Interviewer: The target is the antibiotic biosynthesis monooxygenase from Mucilaginibacter: MSISVVASLECRRDAGNVLSAELRKLVIASQKEDGCINCQVYQSQDQPSHFFIEEEWADDAMLKKHRQTRHYKYFTHILPALLNHPADVKVHKRLN

The starting nanobody, numbered sequentially, is: EVQLVESGGGLVQAGGSLRLSCVASGITFDDYFIAWYRQPPGNERDWVATINDEGRLAADSVKGRFTVSRDNAKNTLYLQMNSLEPEDTATYYCWDEYNKIWGQGTLVTVSS

Folding the sequences together gives this model.
């Protein structure tokens, strides 16, 4: 059963370009992983400081492996300096 | 069950030092990302410092004064706080990014 991860991010003033670049790096690397069904990132048109990540992983084991990769660890290492507060991350089971 | 317990807070005069500890149970640190945040009175929580396999990072406001470290054998994250200032007064929390869990917090009060 697949696992959906949805994350909301609010970047600090003047950090939007850096966050956008780092999100693109994360997505490219994540899309190459076994078990990645989908990984997309978005920036709000109305509130440019707000970003949204949508991921889908084949199962919980694949999500755990994702969180052990160097690209994930690097991203989570630098992320707090770019955000106003911790990312809001929700994990879901896909029902269809 | 994953739990984070902070300790080491207290009252200290400006220029003093404190060392905070965050003990984790139910996980092993060497696979997880855990960070320090603080919440000054009347304000939102703000990032202080992070350590993982990539190294250490600290907020500009504490750089050079605070040092994060970890002891994986004890599942403990540390925050060494030197040259404390009244502006460092806050409740300090550790945050487990993987499990989305906060500790209970430990209060640090820095008097002038």

Designer: All the structures and binding effects we discuss are computed predictions, with nothing measured.

Interviewer: What does Lys100→Arg, in the binder's CDR3, do in the first round?

Designer: The starting design has no reliable placement, so Lys100's contacts are unknown. The mutation is predicted to be helpful and sets the baseline. Arg100 hydrogen-bonds to the backbone of target Ala87 and lies against Val89. Its long stem and flat, hydrogen-donating tip probably suit both jobs.

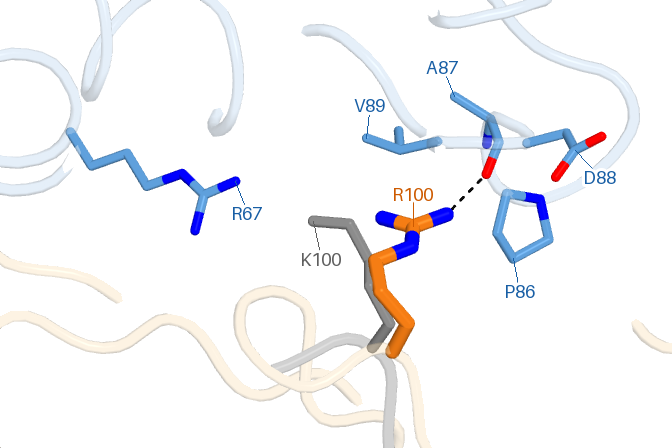
Lys100→Arg, old side chain gray and new orange, with target Pro86, Ala87 and Val89 in blue. Here and below, any dashes link polar atoms that lie close in one sampled model; the text goes by what most predictions agree on, which may be fewer bonds.

Interviewer: And Asp31→Asn/Glu54→Val?

Designer: Asp31, in CDR1, touches target Gln68 and forms a salt bridge with Lys73. Glu54, in CDR2, only grazes target Arg70, Lys73, Tyr74 and His77. The pair is predicted to be helpful and joins the baseline. Asn31 has no lasting contact, while Val54 nestles against target Lys73, Tyr74 and His77. That nonpolar packing may explain the gain, though neither mutation is isolated.

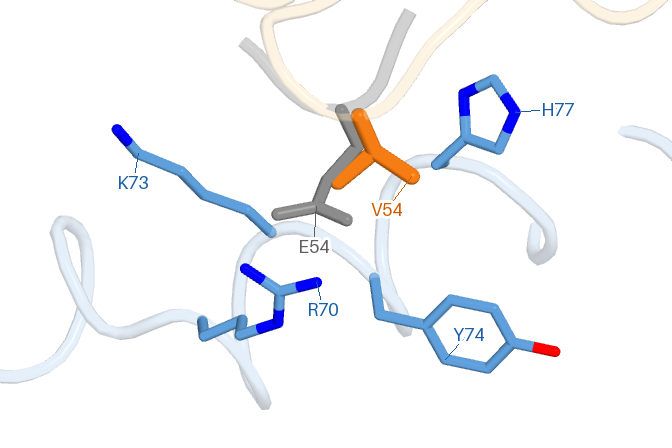
Glu54→Val beside target Arg70, Lys73, Tyr74 and His77.

Interviewer: What about Arg100→Asn?

Designer: Replacing the arginine that holds target Ala87 and Val89 is predicted to be very harmful. The binder has no dependable pose, perhaps because asparagine is too short to reach them.

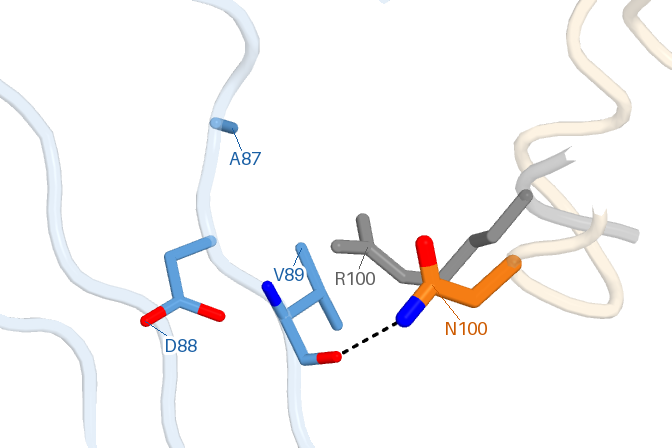
Arg100→Asn near target Ala87, Asp88 and Val89.

Interviewer: How does Tyr32→Leu/Val54→Ala fare?

Designer: Tyr32, in CDR1, has no consistent partner, whereas Val54 meets target Lys73, Tyr74 and His77. This round is predicted to be harmful. Leu32 stays unengaged and Ala54 keeps only His77, although binder Leu57 picks up target Ile78. Alanine probably covers too little of the helix.

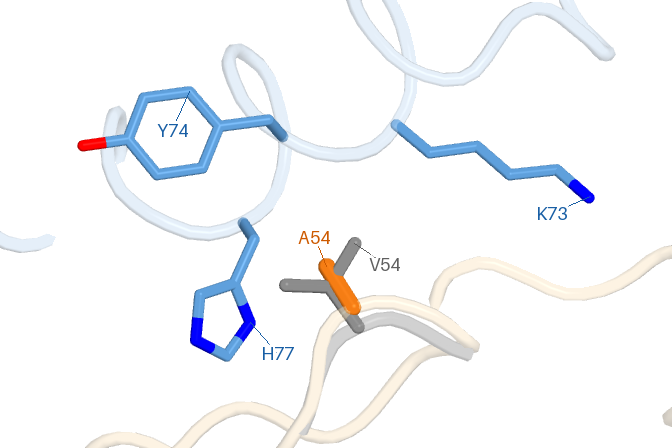
Val54→Ala with target Lys73, Tyr74 and His77.

Interviewer: And Arg100→Leu?

Designer: Again the contacts with target Ala87 and Val89 are at stake, and the swap is predicted to be severely harmful. Leucine keeps Val89, but its side chain cannot hydrogen-bond. Binder Glu97 gains a bond to target Tyr72, while binder Trp95 leaves target Pro86. Nonpolar contact alone seems insufficient at position 100.

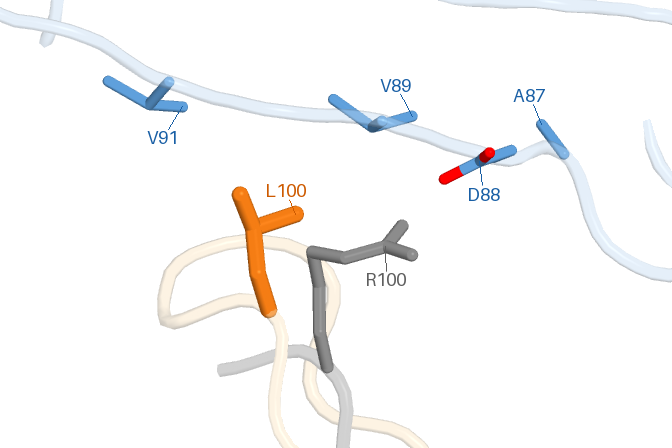
Arg100→Leu alongside target Ala87, Asp88, Val89 and Val91.

Interviewer: What happens with Tyr32→Asn/Asn52→His/Leu57→Ile?

Designer: Tyr32 is unengaged. In CDR2, Asn52 hydrogen-bonds to target His77 and the Lys73 backbone, and both it and Leu57 lean on that histidine. The combination is predicted to be very harmful, leaving no convincing placement. A ring at 52 might crowd the helix, but the other mutations could contribute.

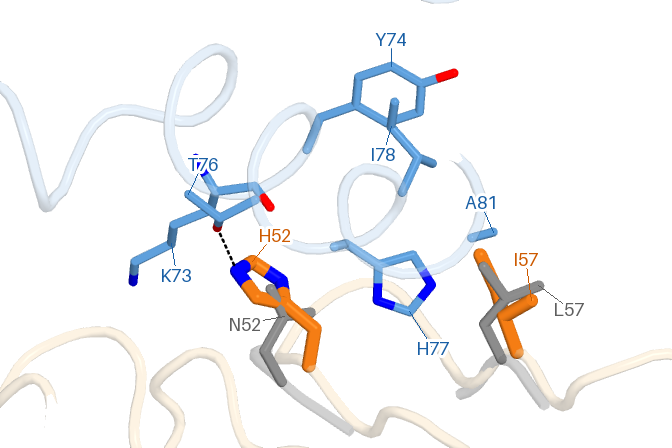
Asn52→His/Leu57→Ile around target Lys73, His77 and Ile78.

Interviewer: Next is Phe33→Asn/Glu97→Tyr.

Designer: Phe33, in CDR1, rests on target Thr76 and Pro80, while Glu97, in CDR3, holds nothing steadily. Changing both is predicted to be harmful. Yet Asn33 hydrogen-bonds to target Thr76 through its backbone and side chain, Tyr97 touches target Thr76 and Leu79, and binder Asn31 bonds to target Gln68. These contacts don't explain the decline.

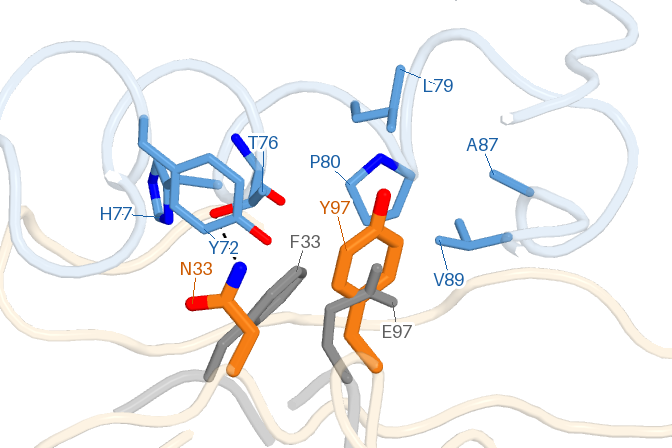
Phe33→Asn/Glu97→Tyr by target Thr76, Leu79 and Pro80.

Interviewer: What of Phe33→Leu/Val54→His/Leu57→Trp?

Designer: Phe33 covers target Thr76 and Pro80, Val54 meets target Lys73, Tyr74 and His77, and Leu57 shares that histidine. This set is predicted to be strongly harmful, and no clear pose emerges. The larger CDR2 rings may not fit together against the helix.

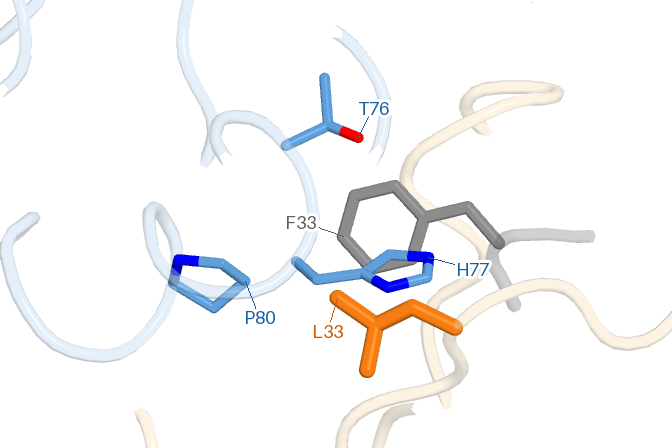
Phe33→Leu facing target Thr76, His77 and Pro80.

Interviewer: And Thr50→Leu/Asn52→Leu/Gly55→Tyr, all in CDR2?

Designer: Thr50 skims target His77 and Pro80, Gly55 skims the same histidine, and Asn52 bonds to target Lys73 and His77. Together the mutations are predicted to be very harmful. The binder's placement becomes uncertain, plausibly because bulk replaces hydrogen bonding.

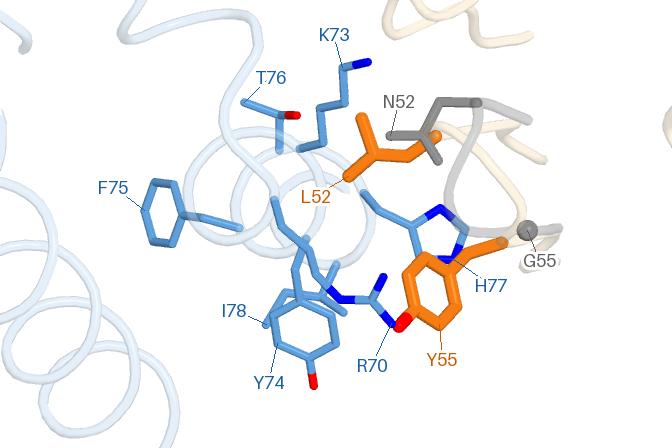
Asn52→Leu/Gly55→Tyr, overlaid on the earlier pose, near target Lys73, Tyr74 and His77.

Interviewer: How about Asn52→Asp/Arg100→Asp?

Designer: Asn52 engages target Lys73 and His77, and Arg100 engages target Ala87 and Val89. The aspartates are predicted to be highly harmful, with no settled pose. Their charged side chains cannot donate hydrogen bonds to backbone carbonyls, which may be the trouble.

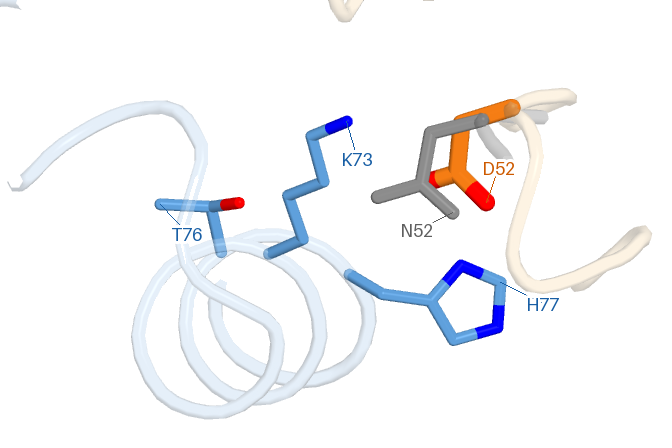
Asn52→Asp with target Lys73, Thr76 and His77.

Interviewer: What does Thr50→Tyr/Trp95→Phe do?

Designer: Thr50 brushes target His77 and Pro80, and Trp95, in CDR3, sits against target Pro86. The pair is predicted to be harmful. The binder docks differently, with Tyr50 on target Ala81 and Phe95 lacking a stable partner. Either the added bulk or the smaller ring could drive that shift.

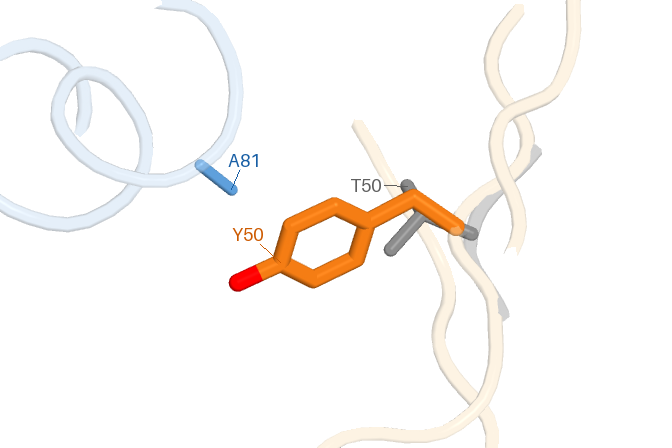
Thr50→Tyr near target Ala81, with the old binder overlaid on the new pose.

Interviewer: And Phe33→Ile alone?

Designer: Replacing the ring on target Thr76 and Pro80 is predicted to be harmless, with no real gain, so the baseline stays. Ile33 retains only Thr76, suggesting that this position can spare the proline contact.

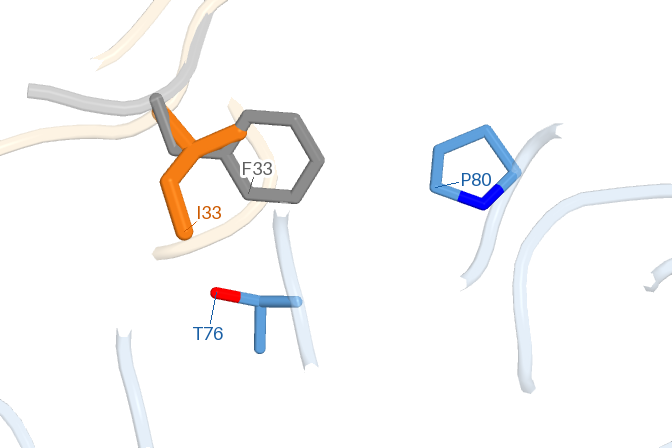
Phe33→Ile beside target Thr76 and Pro80.

Interviewer: Then Tyr32→Ala/Phe33→Leu/Tyr98→Arg?

Designer: Tyr32 is free, Phe33 lies on target Thr76 and Pro80, and Tyr98, in CDR3, touches target Arg67. The round is predicted to be harmless, about level with the baseline, and isn't kept. Leu33 holds Thr76, while Ala32 and Arg98 find no regular partner. These aromatic rings appear dispensable in this baseline.

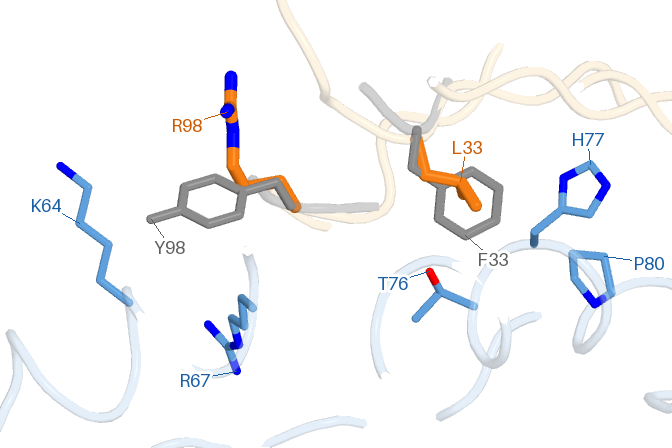
Phe33→Leu/Tyr98→Arg with target Arg67, Thr76 and Pro80.

Interviewer: What about Gly55→His?

Designer: Gly55 makes only glancing contact with target His77. Histidine there is predicted to be very harmful. It presses on His77, but binder Asn52 loses its bond to that residue, and Val54 loses target Lys73 and Tyr74. Glycine probably gives the loop the room or backbone shape its neighbors need.

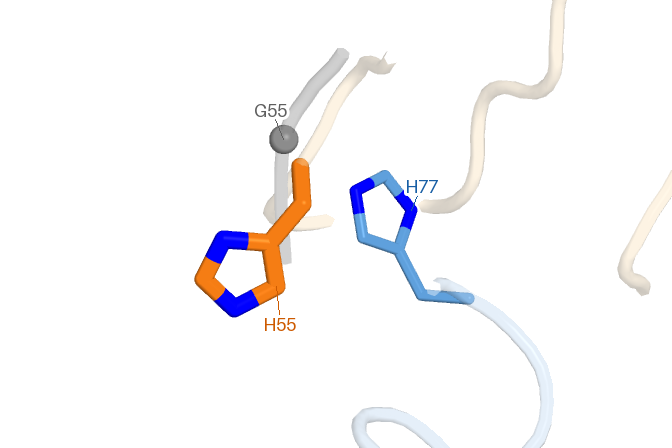
Gly55→His next to target His77.

Interviewer: How does Phe33→Asn/Asn52→Ser/Glu97→Gln turn out?

Designer: Beforehand, Phe33 touches target Thr76 and Pro80, Asn52 bonds to target Lys73 and His77, and Glu97 is unengaged. The trio is predicted to be very helpful and becomes the baseline. Asn33 and Gln97 hydrogen-bond to the target's Thr76 backbone, and Ser52 bonds to His77. Binder Tyr98 adds packing against target Tyr72 and Thr76 and a hydrogen bond to the latter, though Val54 gives up target Tyr74.

Neutral amides seem to suit the backbone here. Still, no single mutation earns the credit, and Asn33 also appears in the unfavorable pairing with Tyr97.

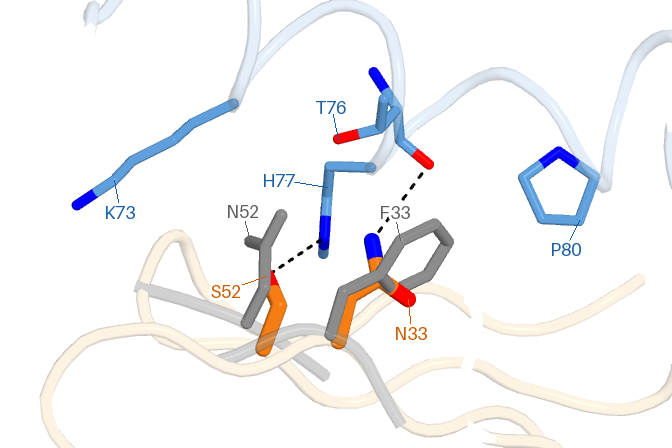
Phe33→Asn/Asn52→Ser among target Lys73, Thr76, His77 and Pro80.

Interviewer: And Ser52→Tyr/Trp95→Leu/Tyr98→Gln?

Designer: Ser52 bonds to target His77, Trp95 meets target Pro86, and Tyr98 spans target Arg67, Tyr72 and Thr76. Replacing them is predicted to be severely harmful, with no trustworthy pose. Crowding at 52 and lost aromatic packing are both plausible causes.

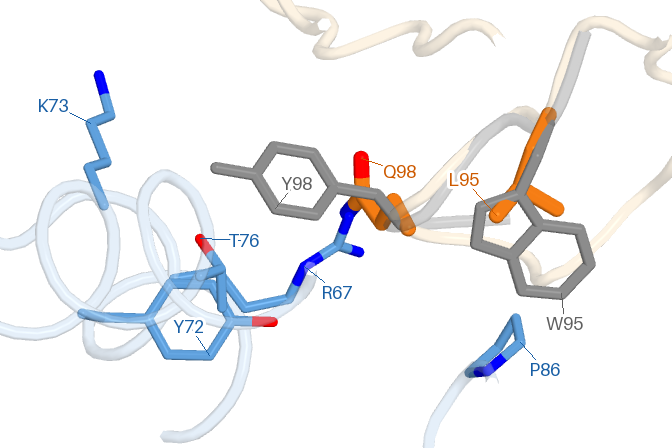
Trp95→Leu/Tyr98→Gln, overlaid on the earlier pose, with target Arg67, Tyr72, Thr76 and Pro86.

Interviewer: What comes of Asp30→Tyr/Gln97→Tyr?

Designer: Asp30, in CDR1, just reaches target Lys73, and Gln97 bonds to the target's Thr76 backbone. This pair is predicted to be very harmful. Tyr30 holds nothing, and Tyr97 merely grazes target Thr76 and Pro80. Binder Asn33 switches from Thr76's backbone to its side chain, and binder Asp53 and Val54 stop packing against Lys73. Losing the backbone bonds may matter, though the mutations' effects aren't separable.

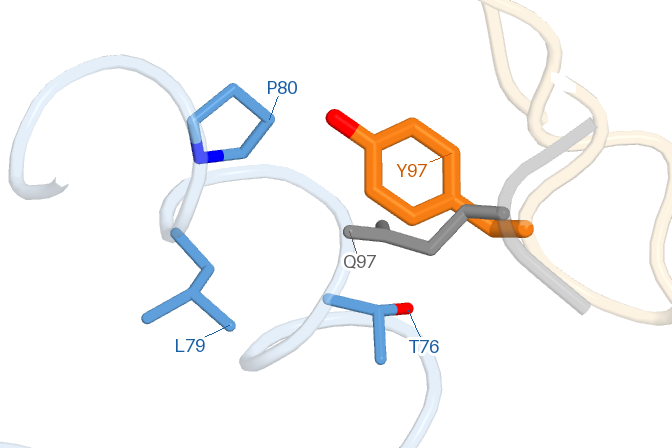
Gln97→Tyr near target Thr76, Leu79 and Pro80.

Interviewer: And Val54→Ser?

Designer: Valine now rests on target Lys73 and His77, and serine is predicted to be harmful. It keeps only His77. Binder Asp53 loses its packing and salt bridge with target Lys73, and Tyr98 its bond to target Thr76, although Asn33 gains bonds to both. Valine's branched shape may help seat the loop.

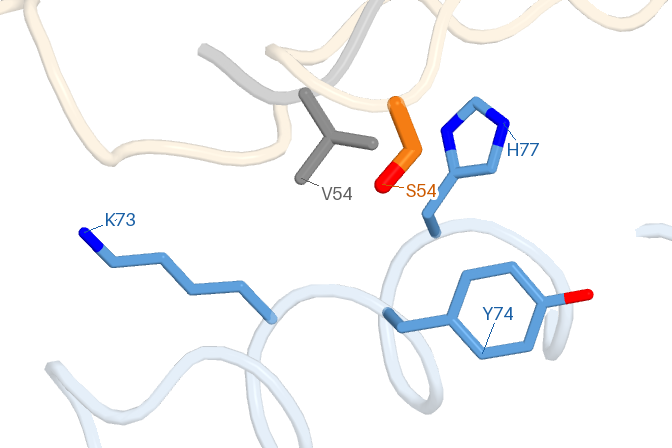
Val54→Ser facing target Lys73, Tyr74 and His77.

Interviewer: What about Val54→Gln?

Designer: Starting from the same contacts with target Lys73 and His77, glutamine is predicted to be very harmful. It lies on target Tyr74 and His77 instead. Binder Asp53 stops packing against Lys73, Asn33 trades the target's Thr76 backbone for its side chain, and Tyr98 leaves target Tyr72. Like alanine and serine, glutamine misses Lys73, a possible common cause.

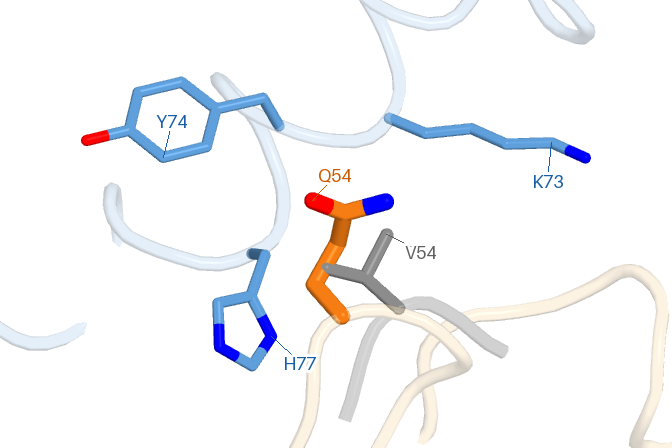
Val54→Gln alongside target Lys73, Tyr74 and His77.

Interviewer: Which design comes out best overall?

Designer: The baseline carrying Asp31→Asn/Phe33→Asn/Asn52→Ser/Glu54→Val/Glu97→Gln/Lys100→Arg. It has a confident modelled interface and is predicted to bind far better than the start: EVQLVESGGGLVQAGGSLRLSCVASGITFDNYNIAWYRQPPGNERDWVATISDVGRLAADSVKGRFTVSRDNAKNTLYLQMNSLEPEDTATYYCWDQYNRIWGQGTLVTVSS

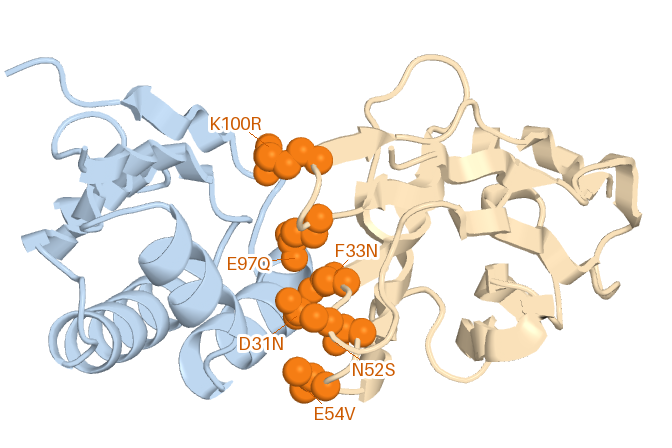
The whole final complex, target pale blue and binder pale orange, with side chains that differ from the start as orange spheres.

Interviewer: So what does this target want from a binder?

Designer: The predictions favor side chains that hydrogen-bond to its backbone: arginine at 100 for target Ala87, and neutral amides at 33 and 97 for target Thr76, in company with a small serine at 52 for target His77. Along the helix, they favor compact, nonpolar valine at 54 and glycine at 55, with binder Asp53 pairing with target Lys73 and the binder's Tyr98 ring covering target Arg67, Tyr72 and Thr76.

Binder Trp95 and framework Tyr37 and Trp102 surround target Pro86. Framework Trp47 covers target Pro80 and Ala81, and framework Asp46 pairs with target Arg12, though no round varies the framework.

The predictions argue against replacing Arg100 with shorter side chains, shrinking Val54 or making it polar, and adding bulk at 55. Large residues at 50, 52 and 97 also look worth avoiding, although that evidence comes only from combined mutations.